# Mutating a helical minibinder against an Actinomycetes anti-sigma factor

Target, an anti-sigma factor from an Actinomycetes bacterium (possibly a single domain of it): MSLAPLIELRVPVDPAAVAIVRTSVASLAARLDFTLDRLEDLRLATNEACALLLGLSNEPGPTLTAVVDSPIPGTLRVDLFRIGTSAALPDRDSFGWTVLHALVDSVAVADSDGEVHLVLTATSGMGHS

Starting design, a 63-residue minibinder: MSKKELKEDFEENMDEFRERSLEYIFEDDGLSPDERRRMIKKIAKLSEVIRDAFEKKLEEMED

In silico complex, binder last:
Amino acid sequence: MSLAPLIELRVPVDPAAVAIVRTSVASLAARLDFTLDRLEDLRLATNEACALLLGLSNEPGPTLTAVVDSPIPGTLRVDLFRIGTSAALPDRDSFGWTVLHALVDSVAVADSDGEVHLVLTATSGMGHS
Amino acid sequence: MSKKELKEDFEENMDEFRERSLEYIFEDDGLSPDERRRMIKKIAKLSEVIRDAFEKKLEEMED
């Protein structure tokens, strides 16, 4: 079963730390036999999702959290959030939002316990060719 | 300009560039869905590179 995360990262909101998040997601995708194009798609989508979270207008806390798991074989789910983002929602007309929907299989926005989550789901090689 | 003001100005200009690029991509009826996706991907990748370079430079500045 899936169920424990493959990785859980909490990083400060700065460029070097955000790069660690997207690199870690790419490494996990490689281990799940993502094609190079699908891996790059998820890496770029992760980067855009982080940028959307950093651009929220409230004054959120100083860290970004990424929880990555594989809910079914061949699928990665990347759950990204910042503490203190309550009630702020990403601009659904933005380029970043368009990138997410263009590059991954699904995008969800959830508000849990005063935190806004961007949850990306990508498959290793089915569906977007 | 302060580092905060520079960052705000950079992000505003980046948003404008990306939104205008998106308009061109979707206004071209001759693009297939795959071609459109590839162009969106290229813009996203360019944005990442430019933002990474800007943030590195900003980090070096005194405020």

The target site was mostly helical. It combined nonpolar side chains (Leu44, Phe95, Val99, Ala102 and Leu103) with acidic ones (Asp37, Glu40, Asp41 and Glu48) and basic ones (Arg22, Arg38 and Arg43), with Pro15 and Ala16 to one side. The binder's first helix lay mainly against the target's Ser94, Phe95 and Thr98, while its second ran from the target's Ala102 to Pro15.

All structures and effects on binding described here come from computation, not experiment. Every mutation was made in the binder, and each design was compared with the working design, the best one up to that point.

## 1. Lys41→Phe

Lys41→Phe was predicted to be severely damaging. In the second helix, the lysine had formed a salt bridge with the target's Asp41, hydrogen-bonded to the backbone of Asp37 and rested against Glu40, Leu44 and Leu103. The mutant could not be placed reliably on the target, so its contacts are unknown. A rigid, uncharged ring probably suited this acidic patch poorly. Lysine stayed.

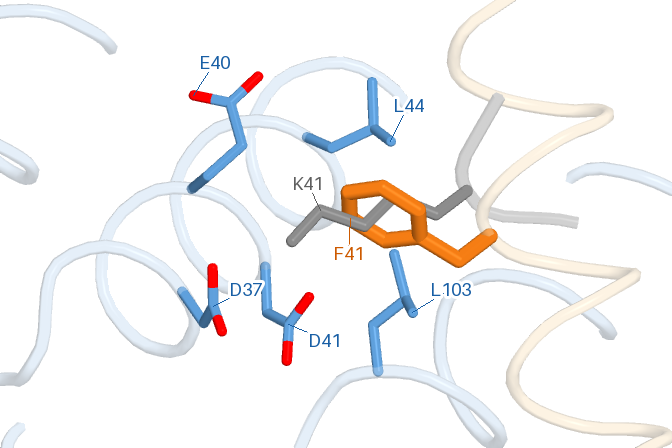
Lys41→Phe near the target's Asp37, Glu40, Asp41, Leu44 and Leu103, with the old side chain gray, the new one orange and target residues blue. Dashes in these pictures mark polar contacts in a single prediction; the discussion ignores those that don't recur across predictions.

## 2. Glu55→Thr

Glu55→Thr, late in the second helix, was predicted to be advantageous. Glutamate had leaned on the target's Pro15, whereas threonine met Ala16. A compact side chain with a methyl group plausibly fitted this small nonpolar surface better than a long, charged one. Thr55 entered the working design.

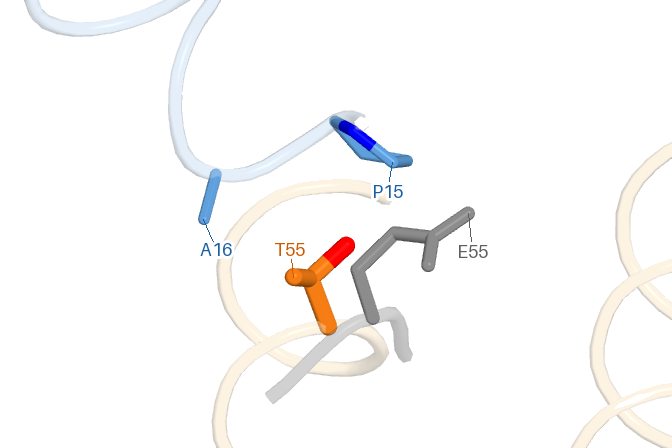
Glu55→Thr beside the target's Pro15 and Ala16.

## 3. Lys7→Arg and Met14→Leu

Together, Lys7→Arg and Met14→Leu in the first helix proved advantageous in the prediction. Arginine settled against the target's Pro15, which lysine had only grazed, while neither residue at position 14 made lasting contact. Elsewhere, the binder's Lys41 gained a salt bridge to the target's Glu40, and the binder's Glu48 lost touch with Asn47. Better coverage of the proline may have helped, but neither mutation was tested alone. Both were carried forward.

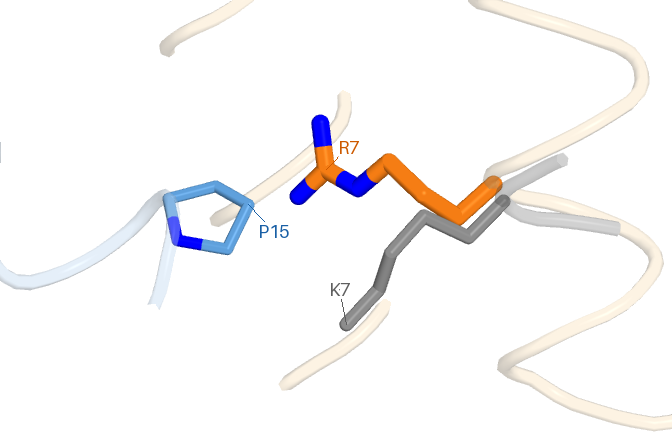
Lys7→Arg next to the target's Pro15.

## 4. Leu22→Phe and Ala44→Gly

Pairing Leu22→Phe with Ala44→Gly was predicted to be highly damaging. From opposite helices, the leucine had touched the target's Phe95 and Thr98, and the alanine Phe95 and Val99. No trustworthy complex emerged for the mutant. The larger ring could have crowded this nonpolar patch, or glycine could have left a gap and loosened its helix. Neither was kept.

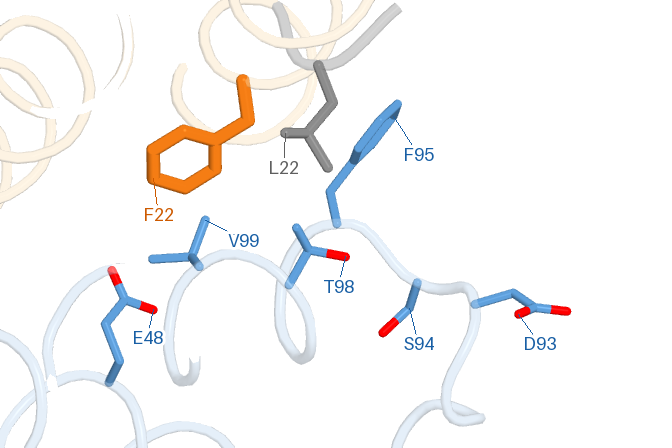
Leu22→Phe with the target's Glu48, Asp93, Ser94, Phe95, Thr98 and Val99.

## 5. Arg7→Lys and Leu22→Ile

The combination of Arg7→Lys and Leu22→Ile was predicted to be damaging. Lysine maintained contact with the target's Pro15 this time, while isoleucine held Phe95 but lost Thr98. Isoleucine branches closer to the backbone than leucine and may have spanned the patch less well, although the change at position 7 could also have contributed. Arg7 and Leu22 remained.

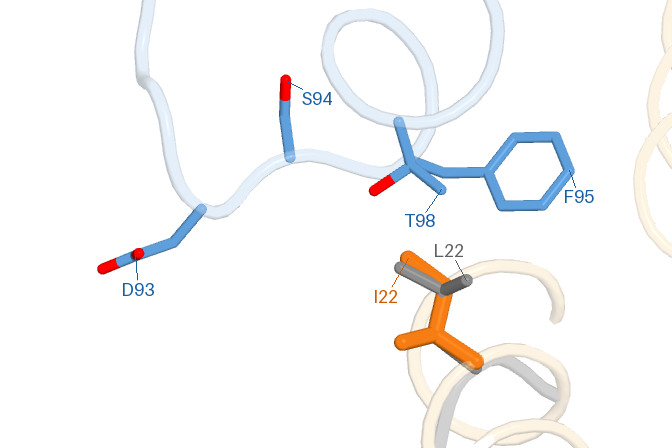
Leu22→Ile near the target's Asp93, Ser94, Phe95 and Thr98.

## 6. Arg18→Trp and Lys45→Ala

Arg18→Trp with Lys45→Ala gave a design predicted to be damaging to binding. In the first helix, tryptophan preserved arginine's contact with the target's Phe95 but not its salt bridge to the target's Glu48. In the second, alanine still touched Leu44 but gave up lysine's salt bridge to Glu40. The binder's Glu19 also lost its hydrogen bond to the Phe95 backbone, amid other shifts. The bulky ring or the missing lysine charge could have been responsible, and both mutations were dropped.

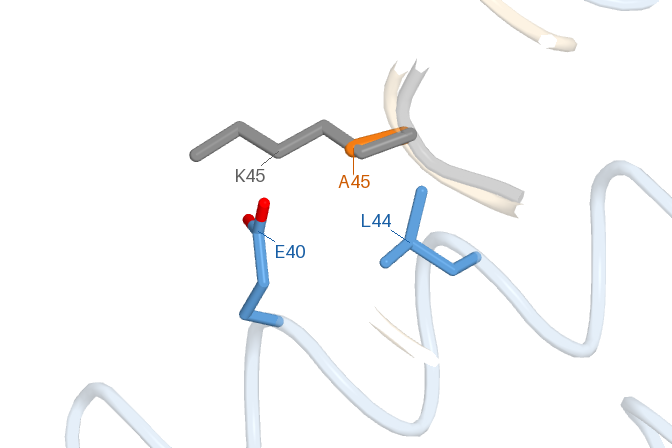
Lys45→Ala beside the target's Glu40 and Leu44.

## 7. Arg18→Gln and Glu48→Met

The prediction for Arg18→Gln plus Glu48→Met was advantageous. Glutamine stayed against the target's Phe95, without the salt bridge to the target's Glu48. In the second helix, methionine gave up glutamate's salt bridges to the target's Arg22 and Arg43, but lay against both arginines, Leu44 and Asn47.

Salt bridges near solvent often contribute little, and a flexible nonpolar chain may have gained more by covering the leucine and the arginines' hydrocarbon stems. The credit could not be divided between the mutations, and both joined the working design.

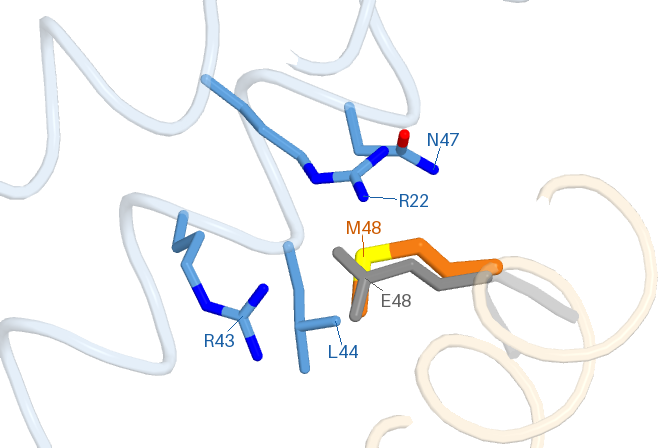
Glu48→Met among the target's Arg22, Arg43, Leu44 and Asn47.

## 8. Phe26→Tyr and Lys41→Tyr

Introducing Phe26→Tyr and Lys41→Tyr was predicted to be very damaging. In the first helix, Tyr26 only brushed the target's Thr98, where phenylalanine had sat firmly. Tyr41 retained the target's Leu44 and Leu103 but lost Glu40 and the salt bridge to Asp41. The binder's Arg37 also lost its own bridge to Asp41 and its hydrogen bond to the Ala102 backbone. This fitted the idea from design 1 that the acidic patch disfavors rings, though Tyr26 may have shared the blame. The pair was discarded.

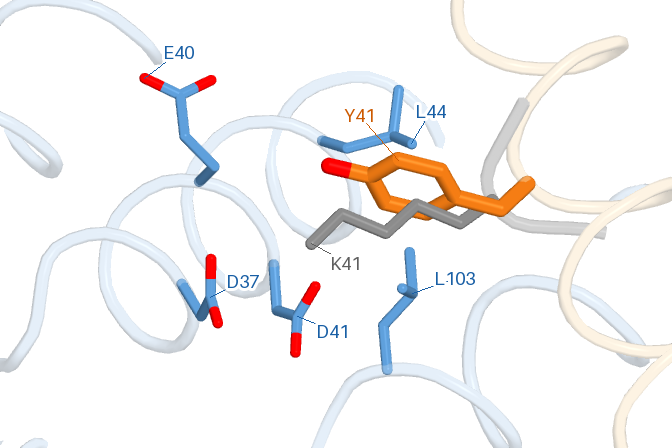
Lys41→Tyr with the target's Asp37, Glu40, Asp41, Leu44 and Leu103.

## 9. Asp52→Tyr and Glu59→Ala

Asp52→Tyr and Glu59→Ala, both in the second helix, were jointly predicted to be severely damaging. Aspartate had formed a salt bridge with the target's Arg22, while glutamate had sat near the similarly charged Asp14. The mutant's position on the target was too uncertain to read. Removing a repulsion should do little harm, so replacing Arg22's acidic partner with a large ring seemed the likelier cause. The working design was unchanged.

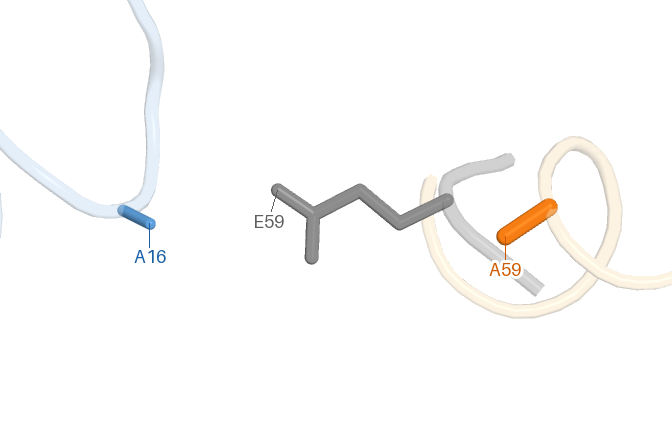
Glu59→Ala near the target's Ala16.

## 10. Ser47→Thr and Met48→Ser

A strongly damaging effect was predicted for Ser47→Thr with Met48→Ser. Position 47 lost its faint contact with the target's Phe95. Ser48 no longer reached Arg22 and only skimmed Arg43, Leu44 and Asn47, while the binder's Lys41 came away from Glu40 and Leu44. Serine was probably too short to fill the space methionine had occupied, although its effect was not isolated. Neither mutation was adopted.

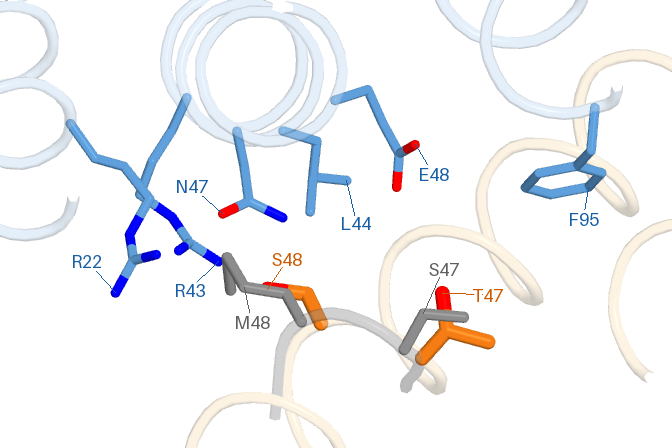
Met48→Ser and Ser47→Thr with the target's Arg22, Arg43, Leu44, Asn47, Glu48 and Phe95.

## 11. Asp9→Leu

Asp9→Leu was predicted to be tolerated, with essentially no change. Neither side chain at this first-helix position engaged the target consistently, which likely explains why swapping a charge for a hydrocarbon mattered so little. Aspartate was retained.

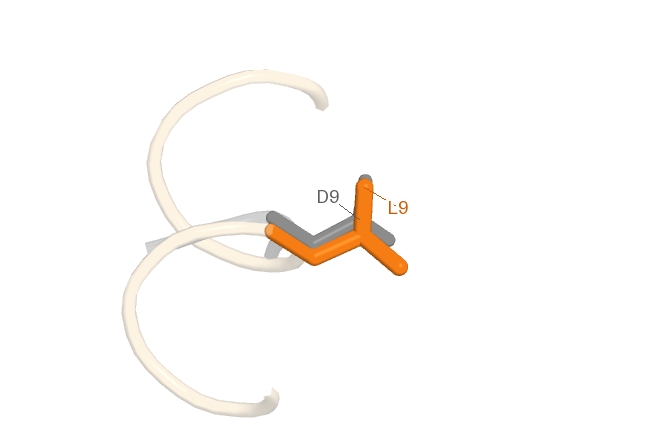
Asp9→Leu, with no target residue close enough to be drawn.

## 12. Glu19→Gln

In the first helix, Glu19→Gln came out as tolerated in the prediction. Glutamate's hydrogen bond to the backbone of the target's Phe95 gave way to glancing contacts with Ser94 and Phe95. The bond apparently added little, and with no gain from the swap, Glu19 stayed.

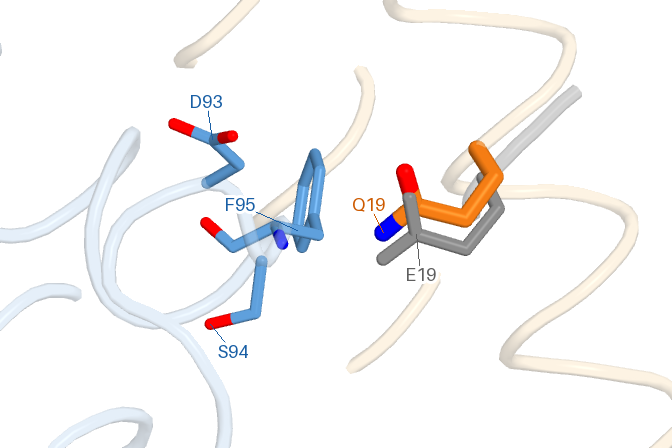
Glu19→Gln beside the target's Asp93, Ser94 and Phe95.

## 13. Glu19→Met and Lys41→Arg

Glu19→Met and Lys41→Arg together were predicted to be tolerated, leaving the design about level. Methionine replaced the backbone hydrogen bond with close contact against the target's Ser94 and Phe95. Arginine kept the salt bridge to Asp41 but no longer lay along Glu40, Leu44 and Leu103. Set against the aromatic variants, this suggested that positive charge mattered most at position 41, though a gain from methionine might have hidden a cost. Neither was carried forward.

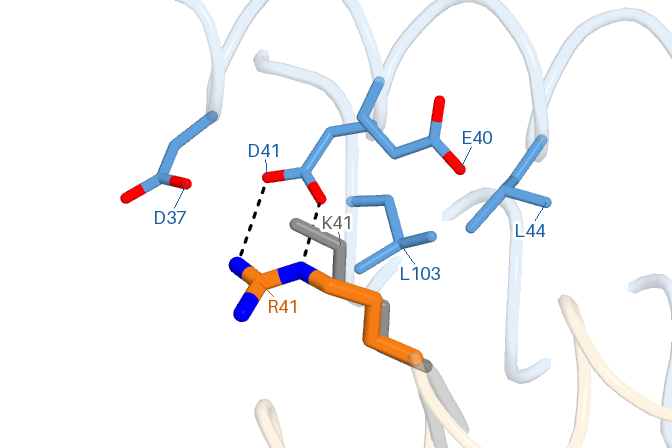
Lys41→Arg near the target's Asp37, Glu40, Asp41, Leu44 and Leu103.

## 14. Lys4→Arg and Arg37→His

Combining Lys4→Arg with Arg37→His was predicted to be highly damaging. Position 4, early in the first helix, stayed clear of the target. In the second helix, histidine still touched the target's Ala102 but lost arginine's hydrogen bond to that backbone and its salt bridge to Asp41. The binder's Lys41 and Met48 shed contacts too. The shorter, mostly neutral histidine was the probable cause, even though it relieved a possible repulsion from the target's Arg38. Both mutations were set aside.

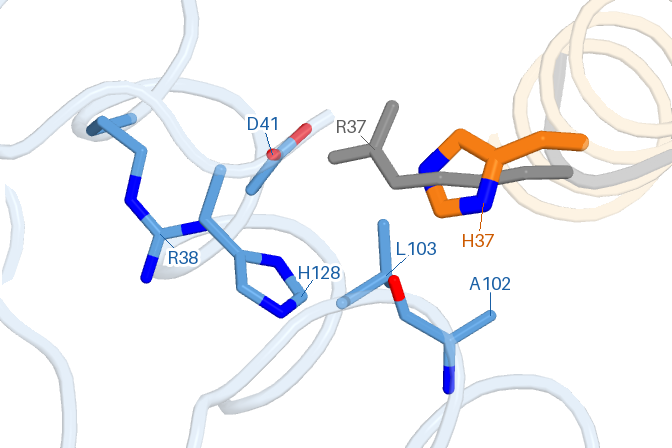
Arg37→His with the target's Arg38, Asp41, Ala102, Leu103 and His128.

## 15. Thr55→Asn

On its own, Thr55→Asn was predicted to be damaging. Threonine by now touched both Pro15 and Ala16 of the target, whereas asparagine reached only Pro15, as the original glutamate had. Threonine's methyl group may suit this surface better than either an amide or a carboxylate. Thr55 was kept.

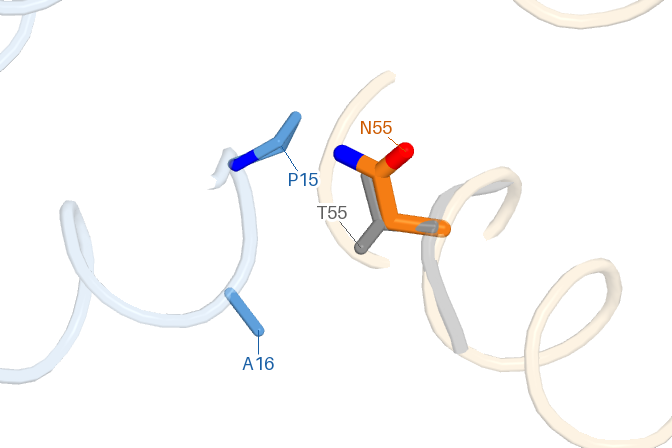
Thr55→Asn beside the target's Pro15 and Ala16.

## 16. Ile43→Val

The prediction showed Ile43→Val, in the second helix, to be tolerated. Both side chains sat against the target's Phe95, so the extra carbon of isoleucine appeared dispensable. Valine brought no benefit, and isoleucine remained.

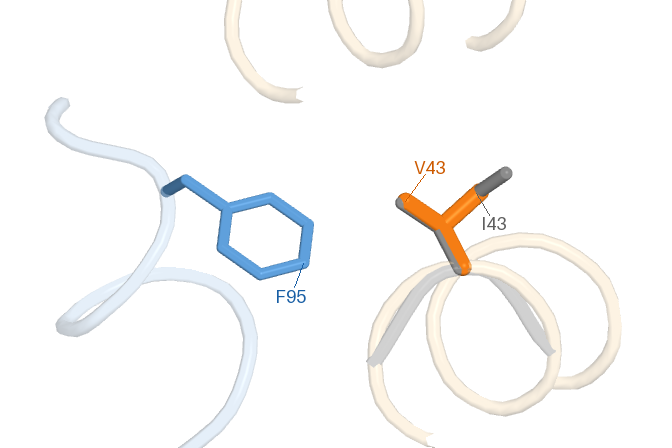
Ile43→Val next to the target's Phe95.

## The final design

Design 7 was the best overall, carrying Lys7→Arg, Met14→Leu, Arg18→Gln, Glu48→Met and Glu55→Thr. It was predicted to bind far better than the starting design, with a confidently modelled interface.

Final sequence: MSKKELREDFEENLDEFQERSLEYIFEDDGLSPDERRRMIKKIAKLSMVIRDAFTKKLEEMED

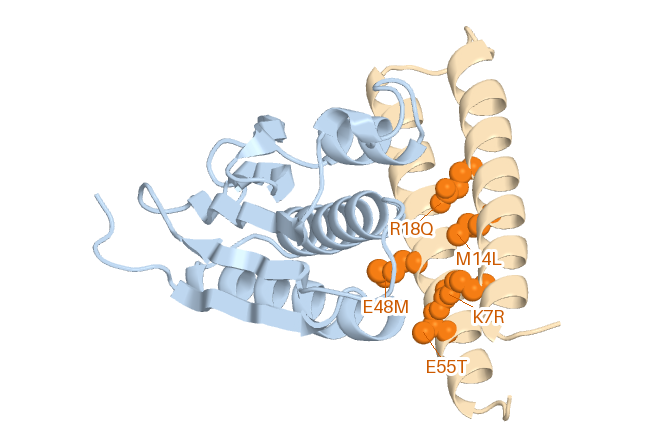
The final complex, with the target pale blue, the binder pale orange and side chains that differ from the start as orange spheres.

## What the target wants from a binder

The predictions favored nonpolar cover for the target's Phe95, Thr98 and Val99, supplied by the binder's Leu22, Phe26, Ile40, Ile43 and Ala44. Valine also served at position 43, but designs altering positions 22, 26 or 44 fared worse, always alongside another mutation.

Facing the target's Glu40 and Asp41, they favored long, positive side chains: the binder's Arg37, Lys or Arg at 41, and Lys45. The target's Arg22, Arg43 and Leu44 were best met by the binder's long, nonpolar Met48, with Asp52 supplying a salt bridge to Arg22. At the target's Pro15 and Ala16, the preference was for a compact Thr55, with the binder's Arg7 alongside. Binder positions 9 and 19 were forgiving, and the best design needed no salt bridge from position 18.

The predictions argued most directly against an aromatic ring at binder position 41, and against glutamate or asparagine at 55. Paired mutations also cautioned against shortening positions 37, 45 or 48, putting glycine at 44, or placing a bulky ring at 18, 22 or 52.